Editing an antibody against a bacterial YCII-related domain-containing protein

The target is a YCII-related domain-containing protein from bacteria: MQFMLQYYYDPTTQPAEDSPEAACEFQEWMARAKAMAEAGVSVAGAPLLPPETATTIRKTRGSFTTTDGPFAETKEVLGGFDLIEVADLDAALEWARNVPGDSGTVEVRPVMNLDDLG

The starting antibody Fv, numbered sequentially along each chain: VH: EVQLVESGGGLVQPGGSLRLSCAASGYTLSNHELHWVRQAPGKGLEWIGGINPRNGVTIFSPKFKGRFTISADTSKNTAYLQMNSLRAEDTAVYYCARALIYNIFDYWGQGTLVTVSS VL: DIQMTQSPSSLSASVGDRVTITCRASSSISVYALHWYQQKPGKAPKLLIYSATILESGVPSRFSGSRSGTDFTLTISSLQPEDFATYYCQQAYFGTTFGQGTKVEIK

Co-folded model of the target and the binder:
Amino acid sequence: MQFMLQYYYDPTTQPAEDSPEAACEFQEWMARAKAMAEAGVSVAGAPLLPPETATTIRKTRGSFTTTDGPFAETKEVLGGFDLIEVADLDAALEWARNVPGDSGTVEVRPVMNLDDLG
Amino acid sequence: EVQLVESGGGLVQPGGSLRLSCAASGYTLSNHELHWVRQAPGKGLEWIGGINPRNGVTIFSPKFKGRFTISADTSKNTAYLQMNSLRAEDTAVYYCARALIYNIFDYWGQGTLVTVSS
Amino acid sequence: DIQMTQSPSSLSASVGDRVTITCRASSSISVYALHWYQQKPGKAPKLLIYSATILESGVPSRFSGSRSGTDFTLTISSLQPEDFATYYCQQAYFGTTFGQGTKVEIK
């Protein structure tokens, strides 16, 4: 079964980008990513650039608006994702609990199997 | 111990074709992307492209799209670089490298020399 | 396409010198997408620093990396004879592009 893991963080609690704390946390994320790959569960995954690099296109009644930045300002922002292939939700949750750091949010969502539609 | 070994290099005439092999050992090829980088004599490193061996998806530097193809045979733990319509400027040492996230190339082969000469 | 401009193209320094090599990106890139490699003559490149500042396992602590804006710097705090090599930066923010290389020669 495939699951999307989405990683959210509070930008007000992030260490400075050049800090030893940021580097240490990134190394832990890299070690986790490597472990998932070696276990054969990783299908795709990436960290995302900060939300200020986003561009939002909104379509309303056939008309488009384009704005810089994310579609909404929120306390926690999307920082990255993994698409994984595991046996069941319990296996996906074990990987979700294995995230580095003392805080943050992981949303685990099953991916629709399109072969079931055909 | 992770090892990558390139083979299949040699002398080829302009307009010819050549297939290079990258045999992986010490890890399962399908667990990490595999990329090709070349280096002309006395010159710098030039990225060609890579493959995700799990699903066969490839990416290429725009310079090489259309002339080169990358494939993998996971049953042989081996990746391939097919080079067509070779020119003298394609003379180089060709490396394969294992990629982590952000194309961090943590393991490299020793390279195989391709010489394109009339 | 993102260009990486290394400077200097070559340098000579004495054992014990502090050596600085710079890579400039043609546009802003993530610090996590910039890597440094060491290549000795006749050998494959070796990962030295990844994500601008993080030393690969087994790399001596005299090597360090930093970023200021679009400029990324590799520093060797006290040059050793075994550090004779060519150094390359790599961006992996959009595709992958290597710098032209910096050859370091020991006097």

All structures here are computed, and whether an edit helps, hurts or preserves binding is likewise predicted rather than measured.

1. Is the mutant with heavy-chain R98E/L100F and light-chain S51N/Y93R predicted to bind more strongly or more weakly than the starting design? Result: Far more weakly. Originally, heavy-chain R98 sits near the like-charged target K34 and heavy-chain L100 rests on target M30, while light-chain S51 and Y93 meet target F26 and L49. Reversing the charge beside the lysine looks sensible, but the mutant has no reliable pose to explain the loss. The start remains the running best.

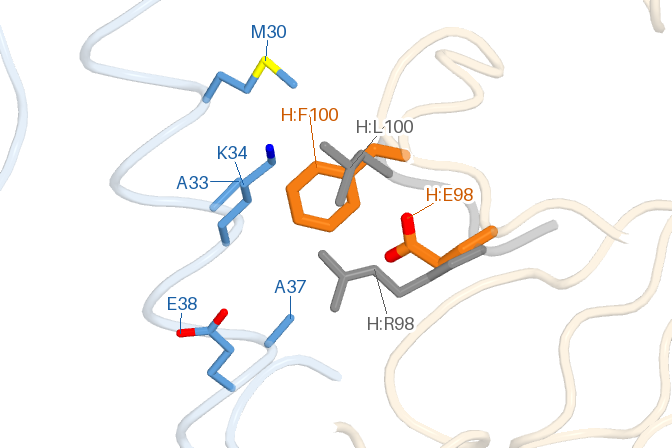
Heavy-chain L100F/R98E near target M30 and K34, with old side chains gray, new ones orange and target residues blue. The close-ups each come from a single predicted structure, whose polar contacts are dashed; some don't hold up in repeat predictions, and the text doesn't count them.

2. Does heavy-chain N31Q with light-chain Y32I/Y50F/Y93R compromise predicted recognition of the target? Result: Yes, recognition suffers. The antibody settles into a different pose. Light-chain positions 32 and 50 both leave target F26, the first for M30 and P47, the second for A31 and K34. Heavy-chain Q31 trades target A37 for a graze of G40, and light-chain R93 finds no lasting partner. Losing the aromatic contacts with target F26 may contribute, and the edits are dropped.

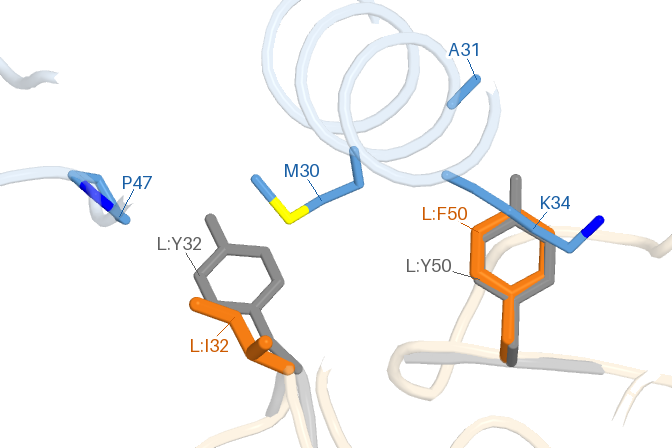
Light-chain Y32I/Y50F with target M30, A31, K34 and P47, the old binder overlaid on the new pose.

3. Up, down or flat: what does light-chain S30D do to predicted binding? Result: Flat. The serine only brushes target L49, and the aspartate brings a negative charge close to target E17. Elsewhere, heavy-chain D106 gains a salt bridge to target K34, while heavy-chain L100 slips off M30. These shifts may cancel out, and the serine stays.

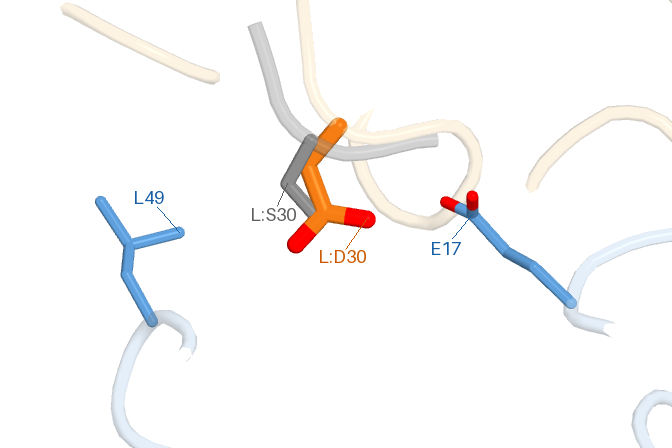
Light-chain S30D with target E17 and L49.

4. Is heavy-chain I101E with light-chain I54L expected to bind more strongly or more weakly than the running best? Result: More weakly. Heavy-chain I101, in CDR-H3, lies against target M30, A46 and P47. Glutamate keeps only M30 and approaches the target's acidic D82, probably a poor home for a negative charge. Light-chain L54 holds target A23 and Q27 but loses F26. Light-chain Y50 gains a hydrogen bond to target Q27, while heavy-chain L100 leaves M30. Neither edit is kept.

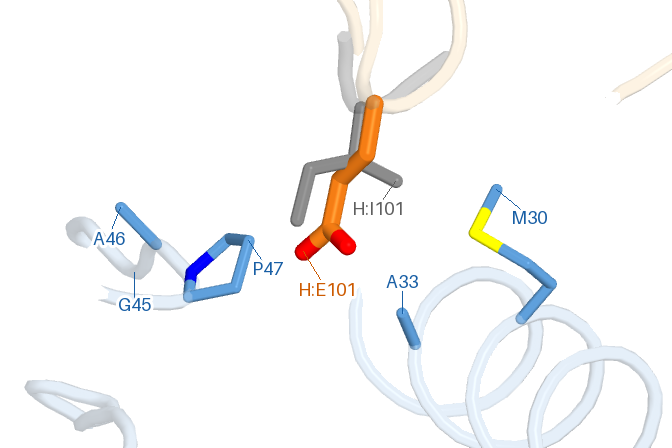
Heavy-chain I101E with target M30, A46 and P47.

5. Does heavy-chain L100F with light-chain S51T compromise modelled recognition? Result: Yes, it is compromised. Heavy-chain F100 keeps target M30 and reaches K34, and light-chain T51 still touches target F26. However, light-chain R67 loses its salt bridge to target E17. The added bulk may nudge the interface out of register, though either edit could be responsible. The start still leads.

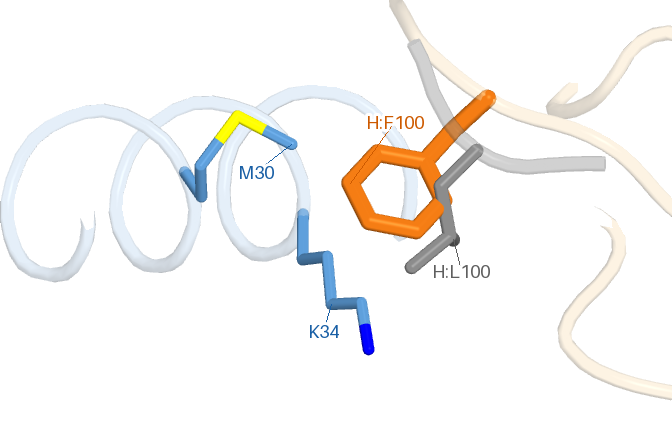
Heavy-chain L100F with target M30 and K34.

6. Does heavy-chain H32F send predicted binding up, down or nowhere? Result: Up. This CDR-H1 histidine only skims target K34, A37 and E38, whereas phenylalanine sits snugly against all three. A larger, less polar ring probably suits a helix face made of an alanine methyl and the carbon stems of lysine and glutamate. Heavy-chain D106 also forms a salt bridge with target K34, although light-chain V31 eases away from target E17. This mutant becomes the running best.

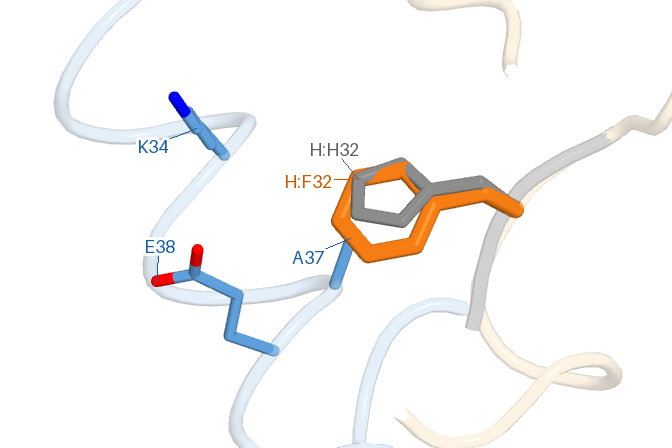
Heavy-chain H32F with target K34, A37 and E38.

7. Is heavy-chain N31Q/F32H/L100D/D106T a stronger or weaker predicted binder than the running best? Result: Much weaker. Heavy-chain N31 had been hydrogen bonding to the backbone of target A37, with F32 on the same helix, L100 on target M30 and D106 paired with target K34. The mutant yields no dependable pose. Undoing the helpful phenylalanine and putting a charge against methionine are plausible costs, and all these edits are discarded.

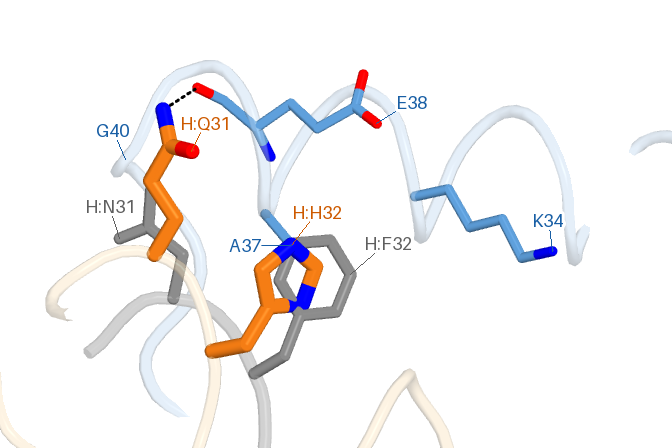
Heavy-chain N31Q/F32H with target K34, A37, E38 and G40.

8. Does light-chain V31I/Y93W compromise predicted recognition? Result: No, recognition improves. In the running best, light-chain V31 has only glancing contact with target E17 and D18, as does Y93 with target L49. Isoleucine now rests on D18 and tryptophan on L49. Larger side chains seem to close small gaps against these target loops, though their contributions cannot be separated. Both carry forward.

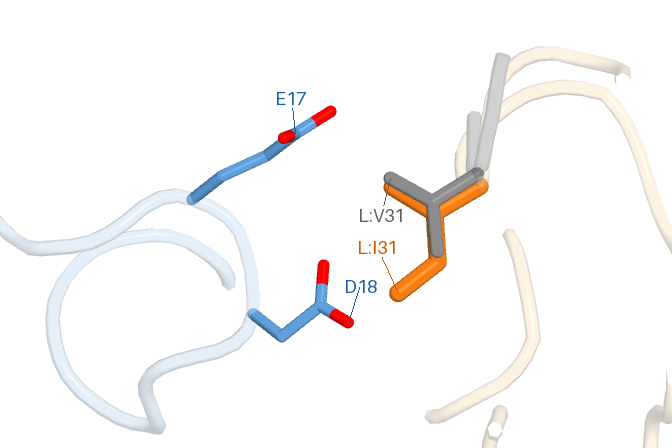
Light-chain V31I with target E17 and D18.

9. Up, down or flat: where does heavy-chain N31H/F32T/I101N with light-chain I54G take computed binding? Result: Sharply down. The edits replace the heavy-chain pair gripping the helix around target A37, along with heavy-chain I101 on target M30 and P47 and light-chain I54 on target A23 and Q27. No credible pose emerges, possibly because so much nonpolar surface disappears at once. The running best stands.

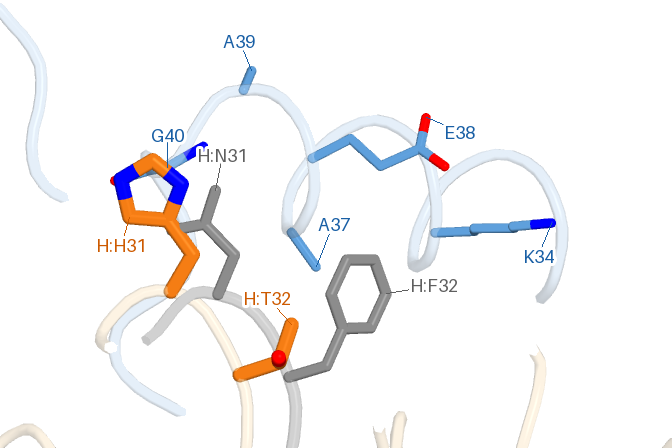
Heavy-chain N31H/F32T with target K34, A37 and E38.

10. Is heavy-chain N55I with light-chain Y32F/W93Y/F94I predicted to be stronger or weaker than the running best? Result: Stronger. Light-chain F32, lacking the tyrosine hydroxyl, keeps target F26 and adds E17 and A22. Light-chain 93 returns to tyrosine and still covers target L49, so tryptophan appears dispensable, while position 94 has no lasting contact before or after. Heavy-chain 55 goes from no stable contact to grazing target V43 and A44. Nearby, heavy-chain N52 gains a hydrogen bond to the V43 backbone, and heavy-chain R54 settles against target S42 and forms a salt bridge with E85. The bridge from heavy-chain D106 to target K34 is lost. A better fit in CDR-L1 or CDR-H2 could explain the gain, and the whole set enters the running best.

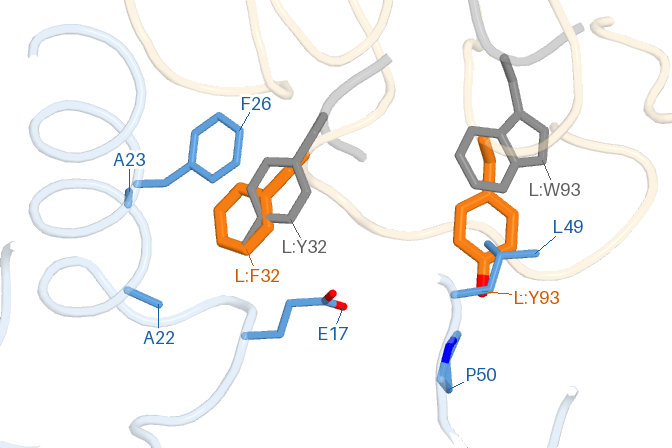
Light-chain Y32F/W93Y with target E17, A22, F26 and L49.

11. Does heavy-chain I101T compromise expected recognition? Result: No, it is essentially unaffected. Threonine gives up target A46 but keeps M30 and P47. Like isoleucine it is uncharged and branches at the beta carbon, which may preserve enough of the fit. Isoleucine is retained.

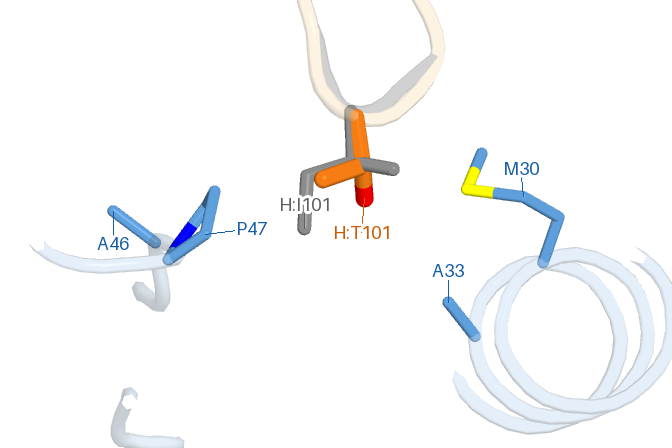
Heavy-chain I101T with target M30, A46 and P47.

12. Is predicted binding up, down or flat for heavy-chain N31I with light-chain I31T/Y50F/S51R? Result: Far down. An isoleucine side chain cannot make the hydrogen bond that heavy-chain N31 offers the target A37 backbone. Light-chain I31 had been against target E17 and D18, Y50 against M30, and the small S51 against F26, where arginine may be too bulky. Without a trustworthy pose these remain guesses, and nothing is kept.

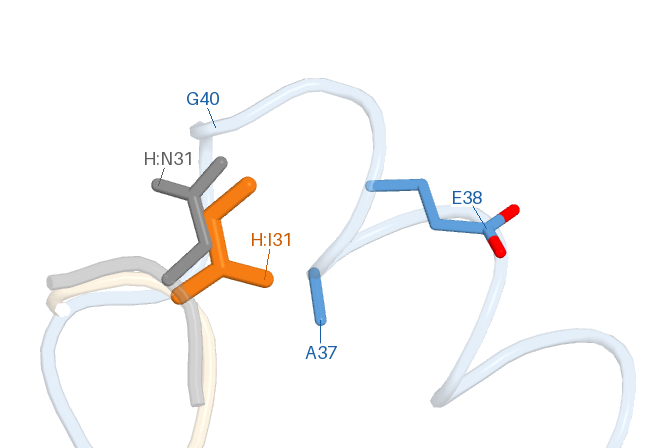
Heavy-chain N31I with target A37, E38 and G40, the mutant overlaid on the earlier design's pose.

13. Is heavy-chain F32A/D106Q with light-chain F32L/S51L modelled as stronger or weaker than the running best? Result: Far weaker. Both chains lose a ring, the heavy-chain one from target K34, A37 and E38 and the light-chain one from target E17, A22 and F26. Light-chain 51 also grows beside target F26, while heavy-chain D106 was only brushing target K34. The missing rings are likely suspects, but there is no convincing pose to check. The edits are set aside.

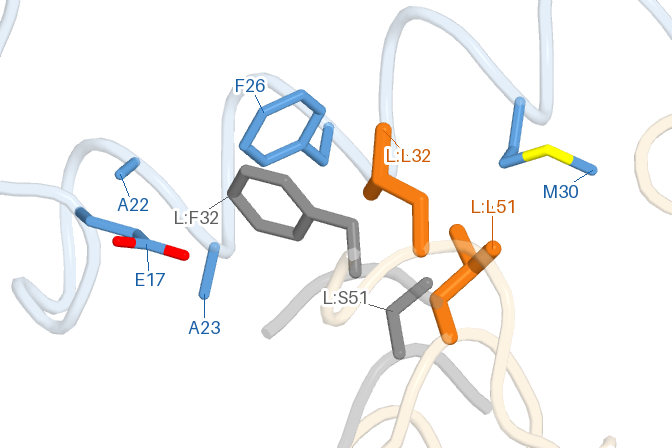
Light-chain F32L/S51L with target E17, A22 and F26.

14. Does heavy-chain R54Q/Y102F compromise predicted recognition? Result: Yes, recognition declines. Heavy-chain R54 hydrogen bonds to the backbone of target G40 and S42, lies along S42 and V43, and pairs with E85. The shorter, neutral glutamine retains only the V43 contact. Heavy-chain F102 meets target F26 and P47 just as tyrosine did, so the arginine is the likelier loss. The running best is unchanged.

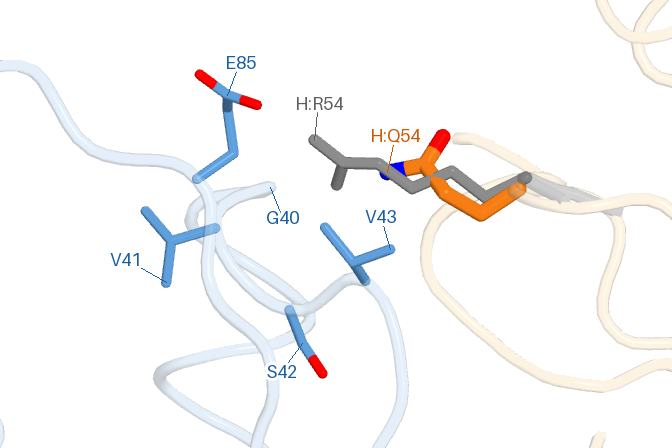
Heavy-chain R54Q with target G40, S42, V43 and E85.

15. Up, down or flat: how does light-chain T53S affect computed binding? Result: Flat. Either side chain makes only faint contact with target A23, so the methyl group probably matters little. Threonine stays.

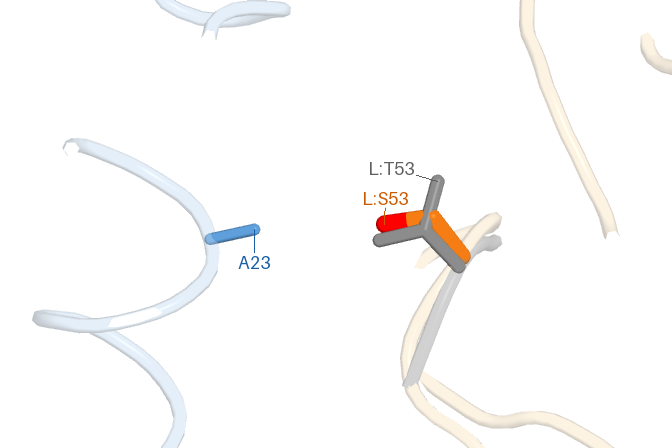
Light-chain T53S with target A23.

The overall best is mutant 10, carrying heavy-chain H32F/N55I and light-chain V31I/Y32F/F94I relative to the start. It has a confidently modelled interface and is predicted to bind far better than the starting design.

Its sequence is: VH: EVQLVESGGGLVQPGGSLRLSCAASGYTLSNFELHWVRQAPGKGLEWIGGINPRIGVTIFSPKFKGRFTISADTSKNTAYLQMNSLRAEDTAVYYCARALIYNIFDYWGQGTLVTVSS VL: DIQMTQSPSSLSASVGDRVTITCRASSSISIFALHWYQQKPGKAPKLLIYSATILESGVPSRFSGSRSGTDFTLTISSLQPEDFATYYCQQAYIGTTFGQGTKVEIK

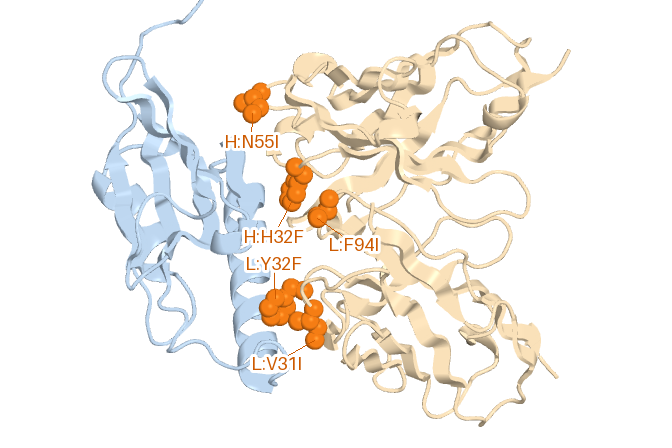
The final complex, with the target pale blue, the binder pale orange and side chains that differ from the start as orange spheres.

The predictions favor a largely nonpolar cover over target F26, M30 and P47, supplied by heavy-chain L100, I101, Y102 and I104 and light-chain F32 and Y50. Threonine is tolerated at heavy-chain 101. The clearest single preference is phenylalanine over histidine at heavy-chain 32, against target K34, A37 and E38. Toward the edge, they favor isoleucine at light-chain 31 by target E17 and D18, and an aromatic ring at light-chain 93 on target L49.

Polar anchors surround this core. Heavy-chain N31 and N52 bond to the target backbone at A37 and V43, heavy-chain R54 reaches both backbone and target E85, and light-chain R67 pairs with target E17 and D18. A salt bridge to target K34 appears optional.

The predictions argue against acidic residues at heavy-chain 100 or 101, losing the ring at position 32 of either chain, enlarging light-chain S51, and replacing heavy-chain N31 or R54. These warnings rest mostly on combined edits, so each is tentative on its own.